# Mutating a minibinder against a bacterial amidohydrolase-related domain-containing protein

Target sequence: MLAGWDKNAEIHNSHSNPIENIYYNKSFREGAEELIKLNLTFDAWHYHHQIKDLSDFAINYPELTIIHDHFGGPLGVGPYEGKKKEIFHKWKDDISLLSESKNVFAKLGGLAMPVNGWNFHKQDKPASSDQIIDLHQEYYLHTINCFGVDRCMFESNFPVDRRSVSYHVLWNAFKKMILDYPDEDKNKLFFKNAKDVYGV

Starting binder sequence: HKELSEEEAEIILEILFFVFLYMKFNDNSEITPEELLQEFIKKFNIDKKEFMDFARDFFGDDDDEFSKEFLDFLESVLFS

Here is the predicted structure of the unmutated complex.
């Protein structure tokens, strides 16, 4: 579900053209009930300031499996330029709160979109694994710490992120971030959790 | 049996590529990428040609050596 909304004209809303406060919308919540009846998962894609609304949604629908995409879409462009530290500190608290809902799983990836504001897509050379680790590791490790290995899974966010980073470079960054994890946990993060959660 | 959605196909493709890379650089994966691909083909009754076309489009014109090697792997298993 693409639910990214921002009041600022410089921030592009999701293709589904969502409304403000969509997680509280009656028709949207009735849709959640239908997903539960059909035993389907819900992929939640939005921006960082909407994470707290998802926490409330998750509490009200404990039978719904919710997949939190792209770390909640931390914004770094337009009105959010120059505010990454402030946003990151609030984001840490919001992720910690969200992780208290056991029906929420986290996809680990998707920080290389233009809206995130690191501008990898504008570089003369492709991003390196060390750049990804240096700039993004705290997002990955904080999320794994909050949710636990059993509720996280790596993802590429291709094709959106493809202009910013090659698939192999991203995979190598993932490998390096968890180098010291037990092999069982590595298998969970790389494939097993995704396979189980999506029923594939 | 269910039809394979575009989202499910992306998830399957990413899982296969992660396992492919994991096996290439480690020997301790619980499942081989070939075994996993055969499991997906059977479970979802995957059209081999359509899935191969999807995979080529997913990686586009990526110059990454490992992406090209993975596409070669997929083709060899699907059409052996």
């Amino acid at each position: 579900m693409l639910a990214g909304w921002d009041k600022n004209a410089e921030i592009h809303n999701s293709h589904s053209n969502p409304i403000e406060n969509i997680y509280y919308n009656k028709s949207f919540r009735e849709g959640a009930e239908e997903l539960i009846k059909l035993n389907l998962t819900f992929d939640a894609w939005h921006y960082h300031h909407q994470i707290k609304d998802l926490s409330d949604f998750a509490i009200n629908y404990p039978e719904l499996t919710i997949i939190h995409d792209h770390f909640g879409g931390p914004l770094g462009v337009g009105p959010y330029e120059g505010k990454k530290k402030e946003i990151f500190h609030k984001w840490k608290d919001d992720i910690s709160l969200l992780s208290e809902s056991k029906n929420v799983f986290a996809k680990l990836g998707g920080l290389a979109m233009p809206v995130n504001g690191w501008n990898f897509h504008k570089q003369d050379k492709p991003a390196s694994s060390d750049q990804i680790i240096d700039l993004h590791q705290e997002y990955y490790l904080h999320t794994i710490n909050c949710f636990g290995v059993d509720r996280c899974m790596f993802e590429s966010n291709f094709p959106v992120d493809r202009r910013s980073v090659s698939y192999h470079v991203l995979w190598n960054a993932f490998k390096k971030m968890i180098l010291d994890y037990p092999d069982e946990d590595k298998n969970k993060l790389f494939f097993k959790n995704a396979k189980d959660v999506y029923g594939v | 049996h269910k039809e394979l959605s575009e989202e499910e196909a992306e998830i399957i493709l990413e899982i296969l590529f992660f396992v492919f890379l994991y096996m290439k650089f480690n020997d301790n994966s619980e499942i081989t990428p070939e075994e996993l691909l055969q499991e997906f083909i059977k479970k979802f009754n995957i059209d081999k040609k359509e899935f191969m076309d999807f995979a080529r489009d997913f990686f586009g014109d990526d110059d990454d050596e490992f992406s090209k090697e993975f596409l070669d792997f997929l083709e060899s298993v699907l059409f052996s």

All structures and changes in binding described here were predicted, not measured.

## Step 1: Glu39→Asn and Asp64→Ala

In the starting binder, Glu39 formed a salt bridge with target Lys195, while Asp64 lay against target His168 and hydrogen-bonded to its backbone. The predicted verdict was strongly destabilizing for binding. No reliable pose emerged, possibly because two polar anchors went at once. The starting design remained the current lead.

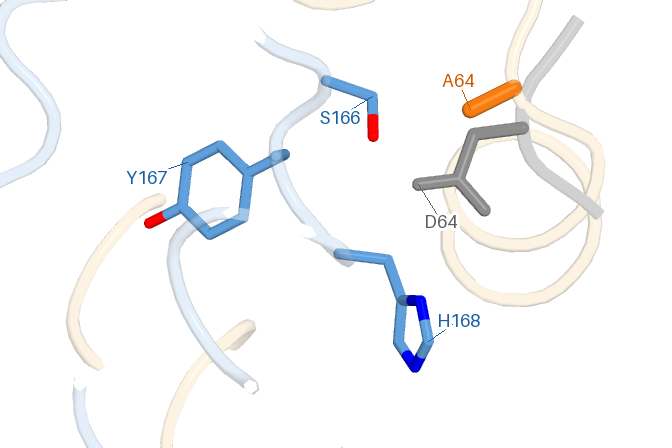
Asp64→Ala laid onto the earlier pose near target Ser166, Tyr167 and His168, with the old side chain gray, the new one orange and target residues blue. Throughout, dashed lines are the polar contacts of just the one model drawn; the text follows the consensus of the predictions, so the two can differ.

## Step 2: Glu7→Arg and Phe44→Tyr

Binder Glu7 sat near the like-charged target Asp43, and Phe44 rested on target Val200. According to the structural model, the mutations left binding about the same. Arg7 gained a salt bridge with Asp43, but Tyr44 only grazed target Gly199 and Val200, so the effects may have cancelled. Neither was kept.

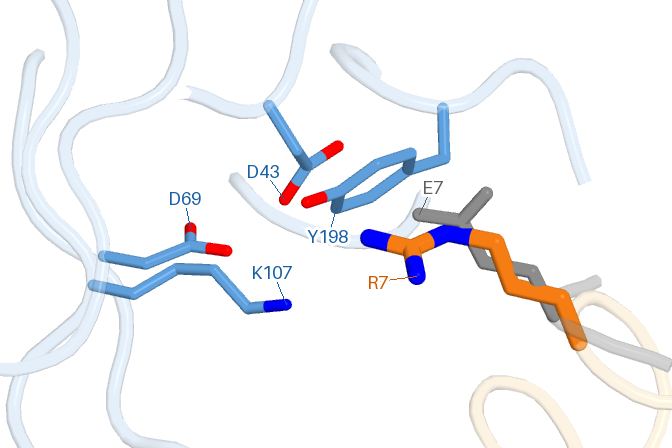
Glu7→Arg with target Asp43, Asp69, Lys107 and Tyr198.

## Step 3: Phe18→Trp and Asp64→Asn

Phe18, on the binder's first helix, occupied a pocket formed by target Phe154, Glu155, Tyr167, Trp171, Phe174 and Phe190; binder Asp64 held target His168. Binding-wise, the variant was predicted to be impaired, and it was dropped. Asn64 still hydrogen-bonded to His168. Trp18 reached target Ser156 but lost Phe154, Glu155 and Phe190, suggesting that the larger ring fitted poorly.

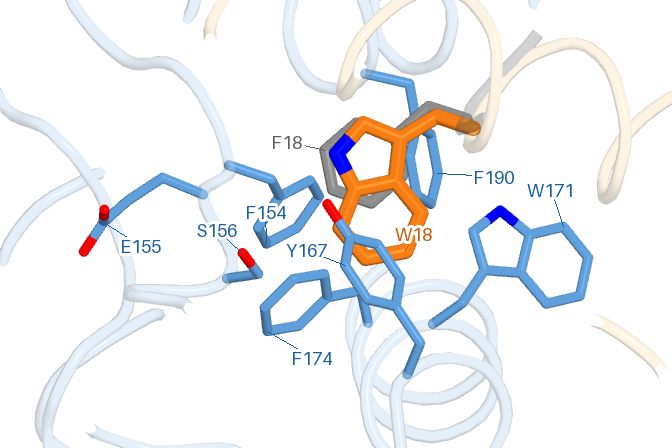
Phe18→Trp with target residues including Ser156, Tyr167, Trp171 and Phe174.

## Step 4: Phe18→Val and Glu39→Ala

Binder Phe18 filled the aromatic pocket, and Glu39 paired with target Lys195. The computed verdict was a large loss of binding, leaving the current lead in place. The variant could not be placed reliably. Valine offers neither a ring's reach nor a polar group, and alanine cannot form a salt bridge; either might have mattered.

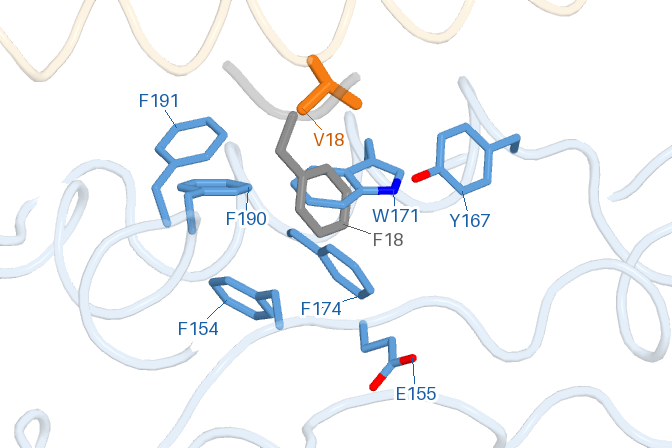
Phe18→Val with target residues including Phe154, Trp171 and Phe190.

## Step 5: Phe18→Ile and Glu30→Tyr

Binder Phe18 sat in the pocket, while Glu30, in a loop, formed a salt bridge with target Lys192. In the model, these mutations decreased binding, and they were discarded. Ile18 touched only target Trp171 and Phe190, and Tyr30 traded the salt bridge for contact with target Asn187. Losing pocket contacts without gaining hydrogen bonds probably contributed.

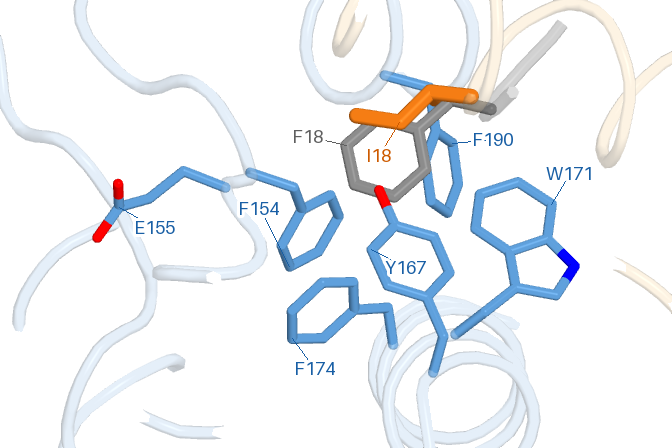
Phe18→Ile with target residues including Trp171, Phe174 and Phe190.

## Step 6: Val19→Tyr and Tyr22→Leu

On the binder's first helix, Val19 met target Phe191, and Tyr22 lay against target Trp171 and Phe190. Predicted binding was impaired, so the current lead stood. No trustworthy pose was available to explain this, although crowding at position 19 or lost aromatic contact at 22 was plausible.

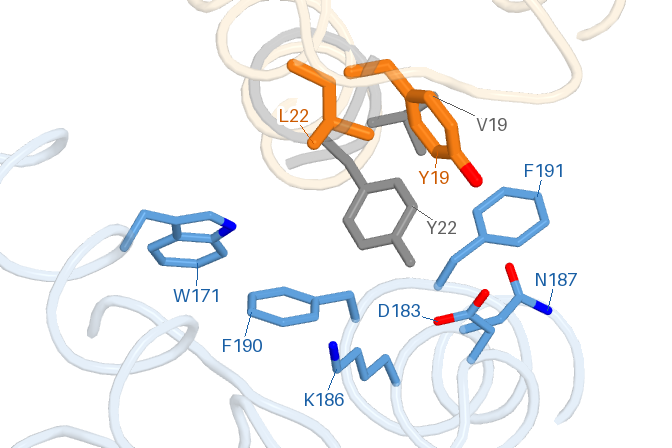
Val19→Tyr and Tyr22→Leu with target residues including Trp171, Phe190 and Phe191.

## Step 7: Lys43→Leu and Phe66→Leu

Binder Lys43 hydrogen-bonded to the backbone of target Gly199 and Val200, and binder Phe66 leaned on target His168. The modelled verdict was strongly destabilizing for binding, and the pair was dropped. The pose was uncertain. Leucine can supply neither lysine's side-chain hydrogen bonds nor a flat aromatic face, so both sites may have loosened.

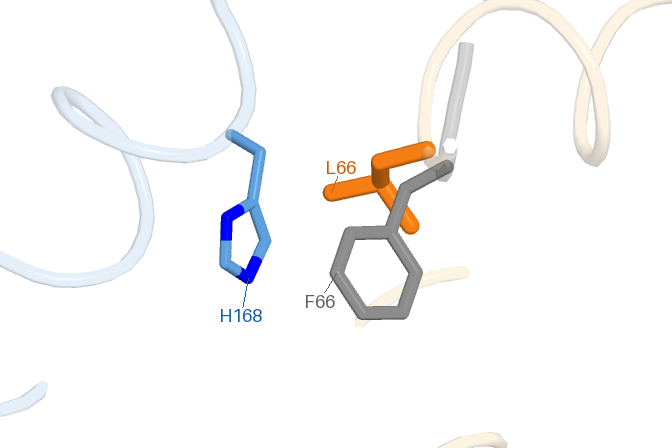
Phe66→Leu laid onto the earlier pose beside target His168.

## Step 8: Glu14→Arg and Phe17→Ile

Binder Glu14 hydrogen-bonded to the side chain and backbone of target Ser156, and both Glu14 and Phe17 contacted target Tyr167. According to the structural model, binding decreased sharply, and neither mutation was retained. No dependable pose resulted. Replacing a hydrogen-bond acceptor with a longer, positive donor may have broken the link to Ser156.

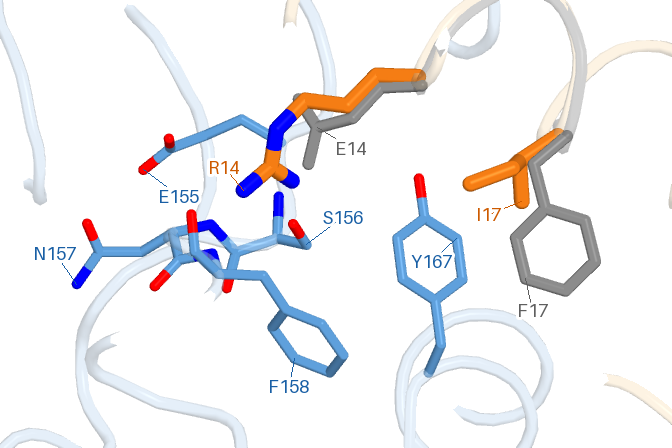
Glu14→Arg and Phe17→Ile laid onto the earlier pose near target Ser156, Phe158 and Tyr167.

## Step 9: Ile11→Phe and Glu30→Tyr

Binder Ile11 nestled against target Tyr198, and binder Glu30 paired with target Lys192. Binding-wise, the variant was predicted to be severely impaired, and it was set aside. Its placement was unresolved, but an oversized ring at position 11 could have compounded the loss of the charge pair.

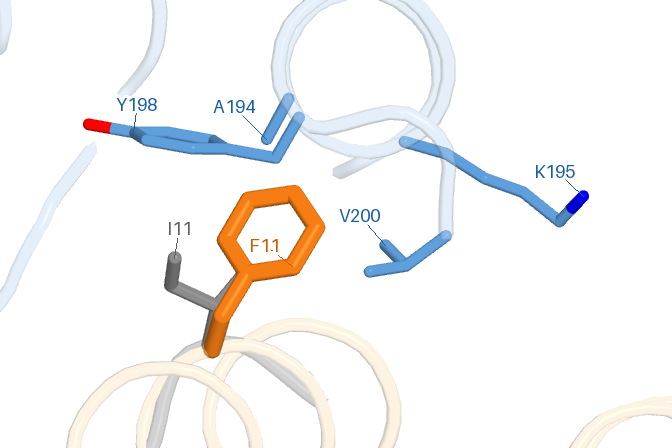
Ile11→Phe laid onto the earlier pose near target Ala194, Lys195, Tyr198 and Val200.

## Step 10: Glu7→Arg and Phe59→Ser

Binder Glu7 lay near target Asp43; binder Phe59 contacted target Tyr167 and made a backbone hydrogen bond to target Arg162. The predicted verdict was much weaker binding, so the current lead stayed. No convincing pose was found. Since Arg7 had been tolerated in step 2, removal of the Phe59 ring was the likelier cause.

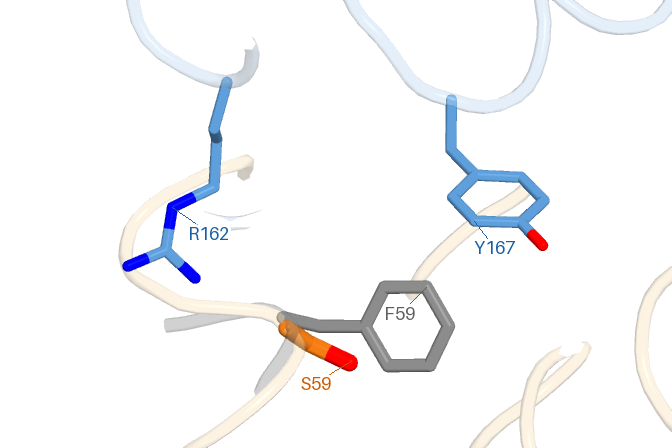
Phe59→Ser laid onto the earlier pose beside target Arg162 and Tyr167.

## Step 11: Phe40→Tyr and Phe44→Leu

Both binder phenylalanines touched target Val200, and Phe40 also met target Lys195. In the model, the mutations greatly decreased binding and were not carried forward. The complex had no reliable arrangement. An added hydroxyl and a lost ring perhaps disturbed the nonpolar cover over Val200.

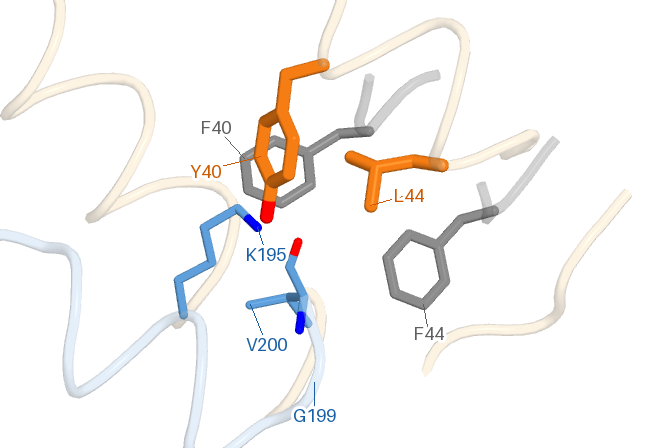
Phe40→Tyr and Phe44→Leu with target Lys195, Gly199 and Val200.

## Step 12: Phe58→Tyr and Ser67→Val

Binder Phe58 rested on target Phe158 and made a backbone hydrogen bond to target Arg162, while binder Ser67 only brushed target Tyr167. Predicted binding was improved, and this variant became the current lead.

Val67 settled against Tyr167, whereas Tyr58 only skimmed Phe158 and Tyr167. Elsewhere, binder Tyr22 and Glu30 gained contact with target Asn187, binder Asp62 formed a salt bridge with Arg162, and binder Phe18 lost Tyr167. Valine's nonpolar surface plausibly suited the target ring, though the two mutations were not tested separately.

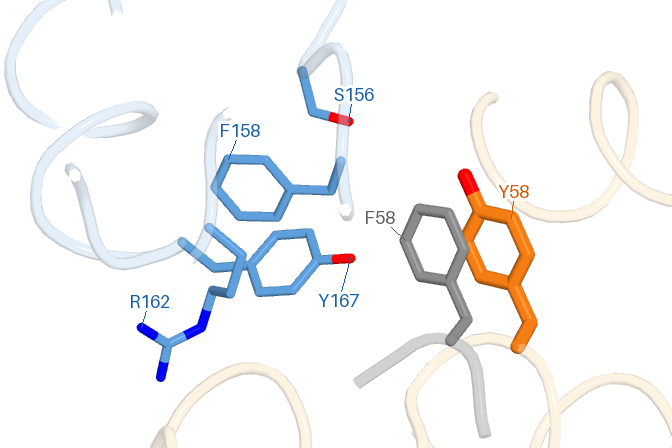
Phe58→Tyr with target Ser156, Phe158, Arg162 and Tyr167.

## Step 13: Glu14→Arg and Phe40→Leu

In the new lead, Glu14 hydrogen-bonded to target Ser156, and Phe40 covered target Lys195 and Val200. The computed verdict was strongly destabilizing for binding, and the pair was discarded. As in step 8, no credible pose emerged, casting suspicion on the shared Arg14 without isolating it.

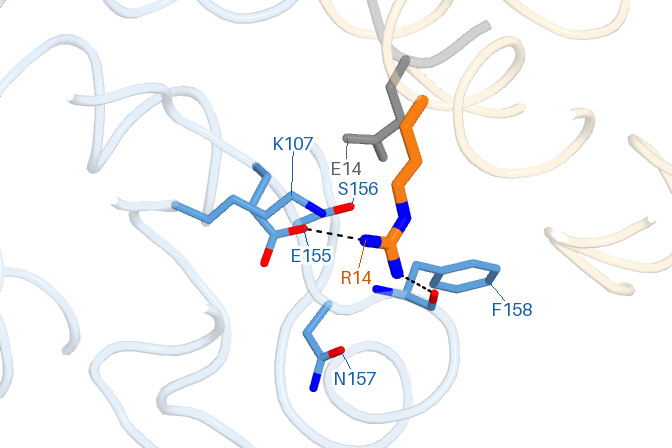
Glu14→Arg with target residues including Lys107, Glu155 and Ser156.

## Step 14: Phe18→Asn and Phe40→Leu

Binder Phe18 contacted target Phe154, Glu155, Trp171, Phe174 and Phe190, and binder Phe40 met target Lys195 and Val200. According to the structural model, the mutations decreased binding, so the current lead was retained.

Asn18 touched only Trp171, and Leu40 only Val200. Binder Ile15 shifted from Lys195 to Val200, and binder Phe25 gained target Asn172 and Lys175. Binder Glu14 and Phe59 lost their holds on target Ser156 and Tyr167, respectively. Shrinking two side chains together may have let the interface slip.

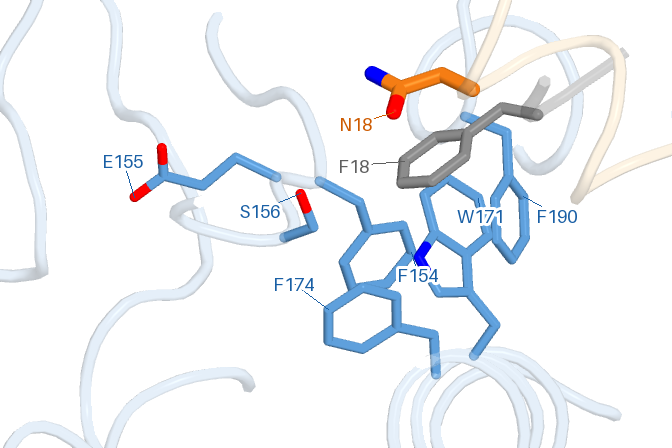
Phe18→Asn with target residues including Phe154, Trp171 and Phe190.

## Step 15: Phe18→Asn and Ser29→Pro

Binder Phe18 occupied the same pocket, and Ser29, in a binder loop, made only glancing contact with target Asn187 and Phe191. Binding-wise, the variant was predicted to be greatly improved, and it became the current lead.

Asn18 lay against target Trp171 and Phe190, hydrogen-bonded to target Tyr167 and the Phe190 backbone, and bonded through its own backbone to Trp171. Pro29 scarcely reached Asn187. Binder Glu8 gained target Val200, and binder Glu14 added contact with target Ser156 and a backbone hydrogen bond to Tyr167. Binder Tyr22 lost Asn187, and binder Asp62 lost target Arg162.

The small amide apparently satisfied polar groups within the aromatic pocket. Given step 14, however, Asn18 could not take sole credit: it may have needed Phe40 intact, a loop stiffened by proline, or both.

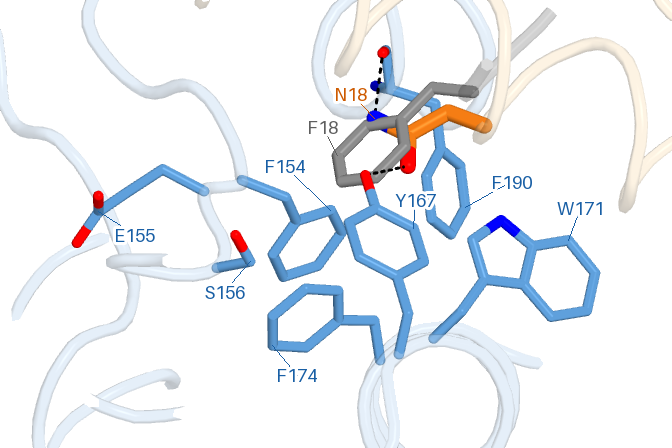
Phe18→Asn with target residues including Tyr167, Trp171 and Phe190.

## Final design: Phe18→Asn, Ser29→Pro, Phe58→Tyr and Ser67→Val

The best design combined steps 12 and 15. It had a confidently modelled interface and was predicted to bind far better than the start.

Final sequence: HKELSEEEAEIILEILFNVFLYMKFNDNPEITPEELLQEFIKKFNIDKKEFMDFARDYFGDDDDEFVKEFLDFLESVLFS

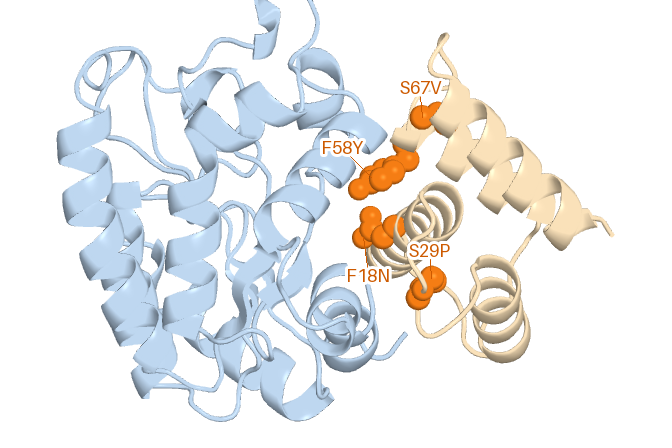
The final complex, with the target pale blue, the binder pale orange and side chains that differ from the start as orange spheres.

## What the predictions favored

The favored first helix laid nonpolar and aromatic side chains (Ile11, Ile15, Phe17, Val19, Tyr22) across target Tyr167, Trp171, Phe190, Phe191 and Tyr198. It also offered a hydrogen-bond acceptor at position 14 for target Ser156 and a small amide at 18 for the pocket, the latter favored alongside Pro29 and Phe40.

Elsewhere, the predictions favored binder phenylalanines at 40 and 44 over target Val200, aromatics at 58 and 59 near target Phe158 and Tyr167, and valine at 67 together with Tyr58. Binder Glu30 and Glu39 matched target Lys192 and Lys195, binder Lys43 held the target backbone at Gly199 and Val200, and binder Asp64 and Phe66 met target His168.

Variants were disfavored when they carried arginine at binder position 14, tryptophan, valine or isoleucine at 18, or bulky rings at 11 or 19. The same held for removing the rings at 40 or 59 or the acids facing the target's lysines. Because every mutation came in a pair, these single-position preferences remained inferences.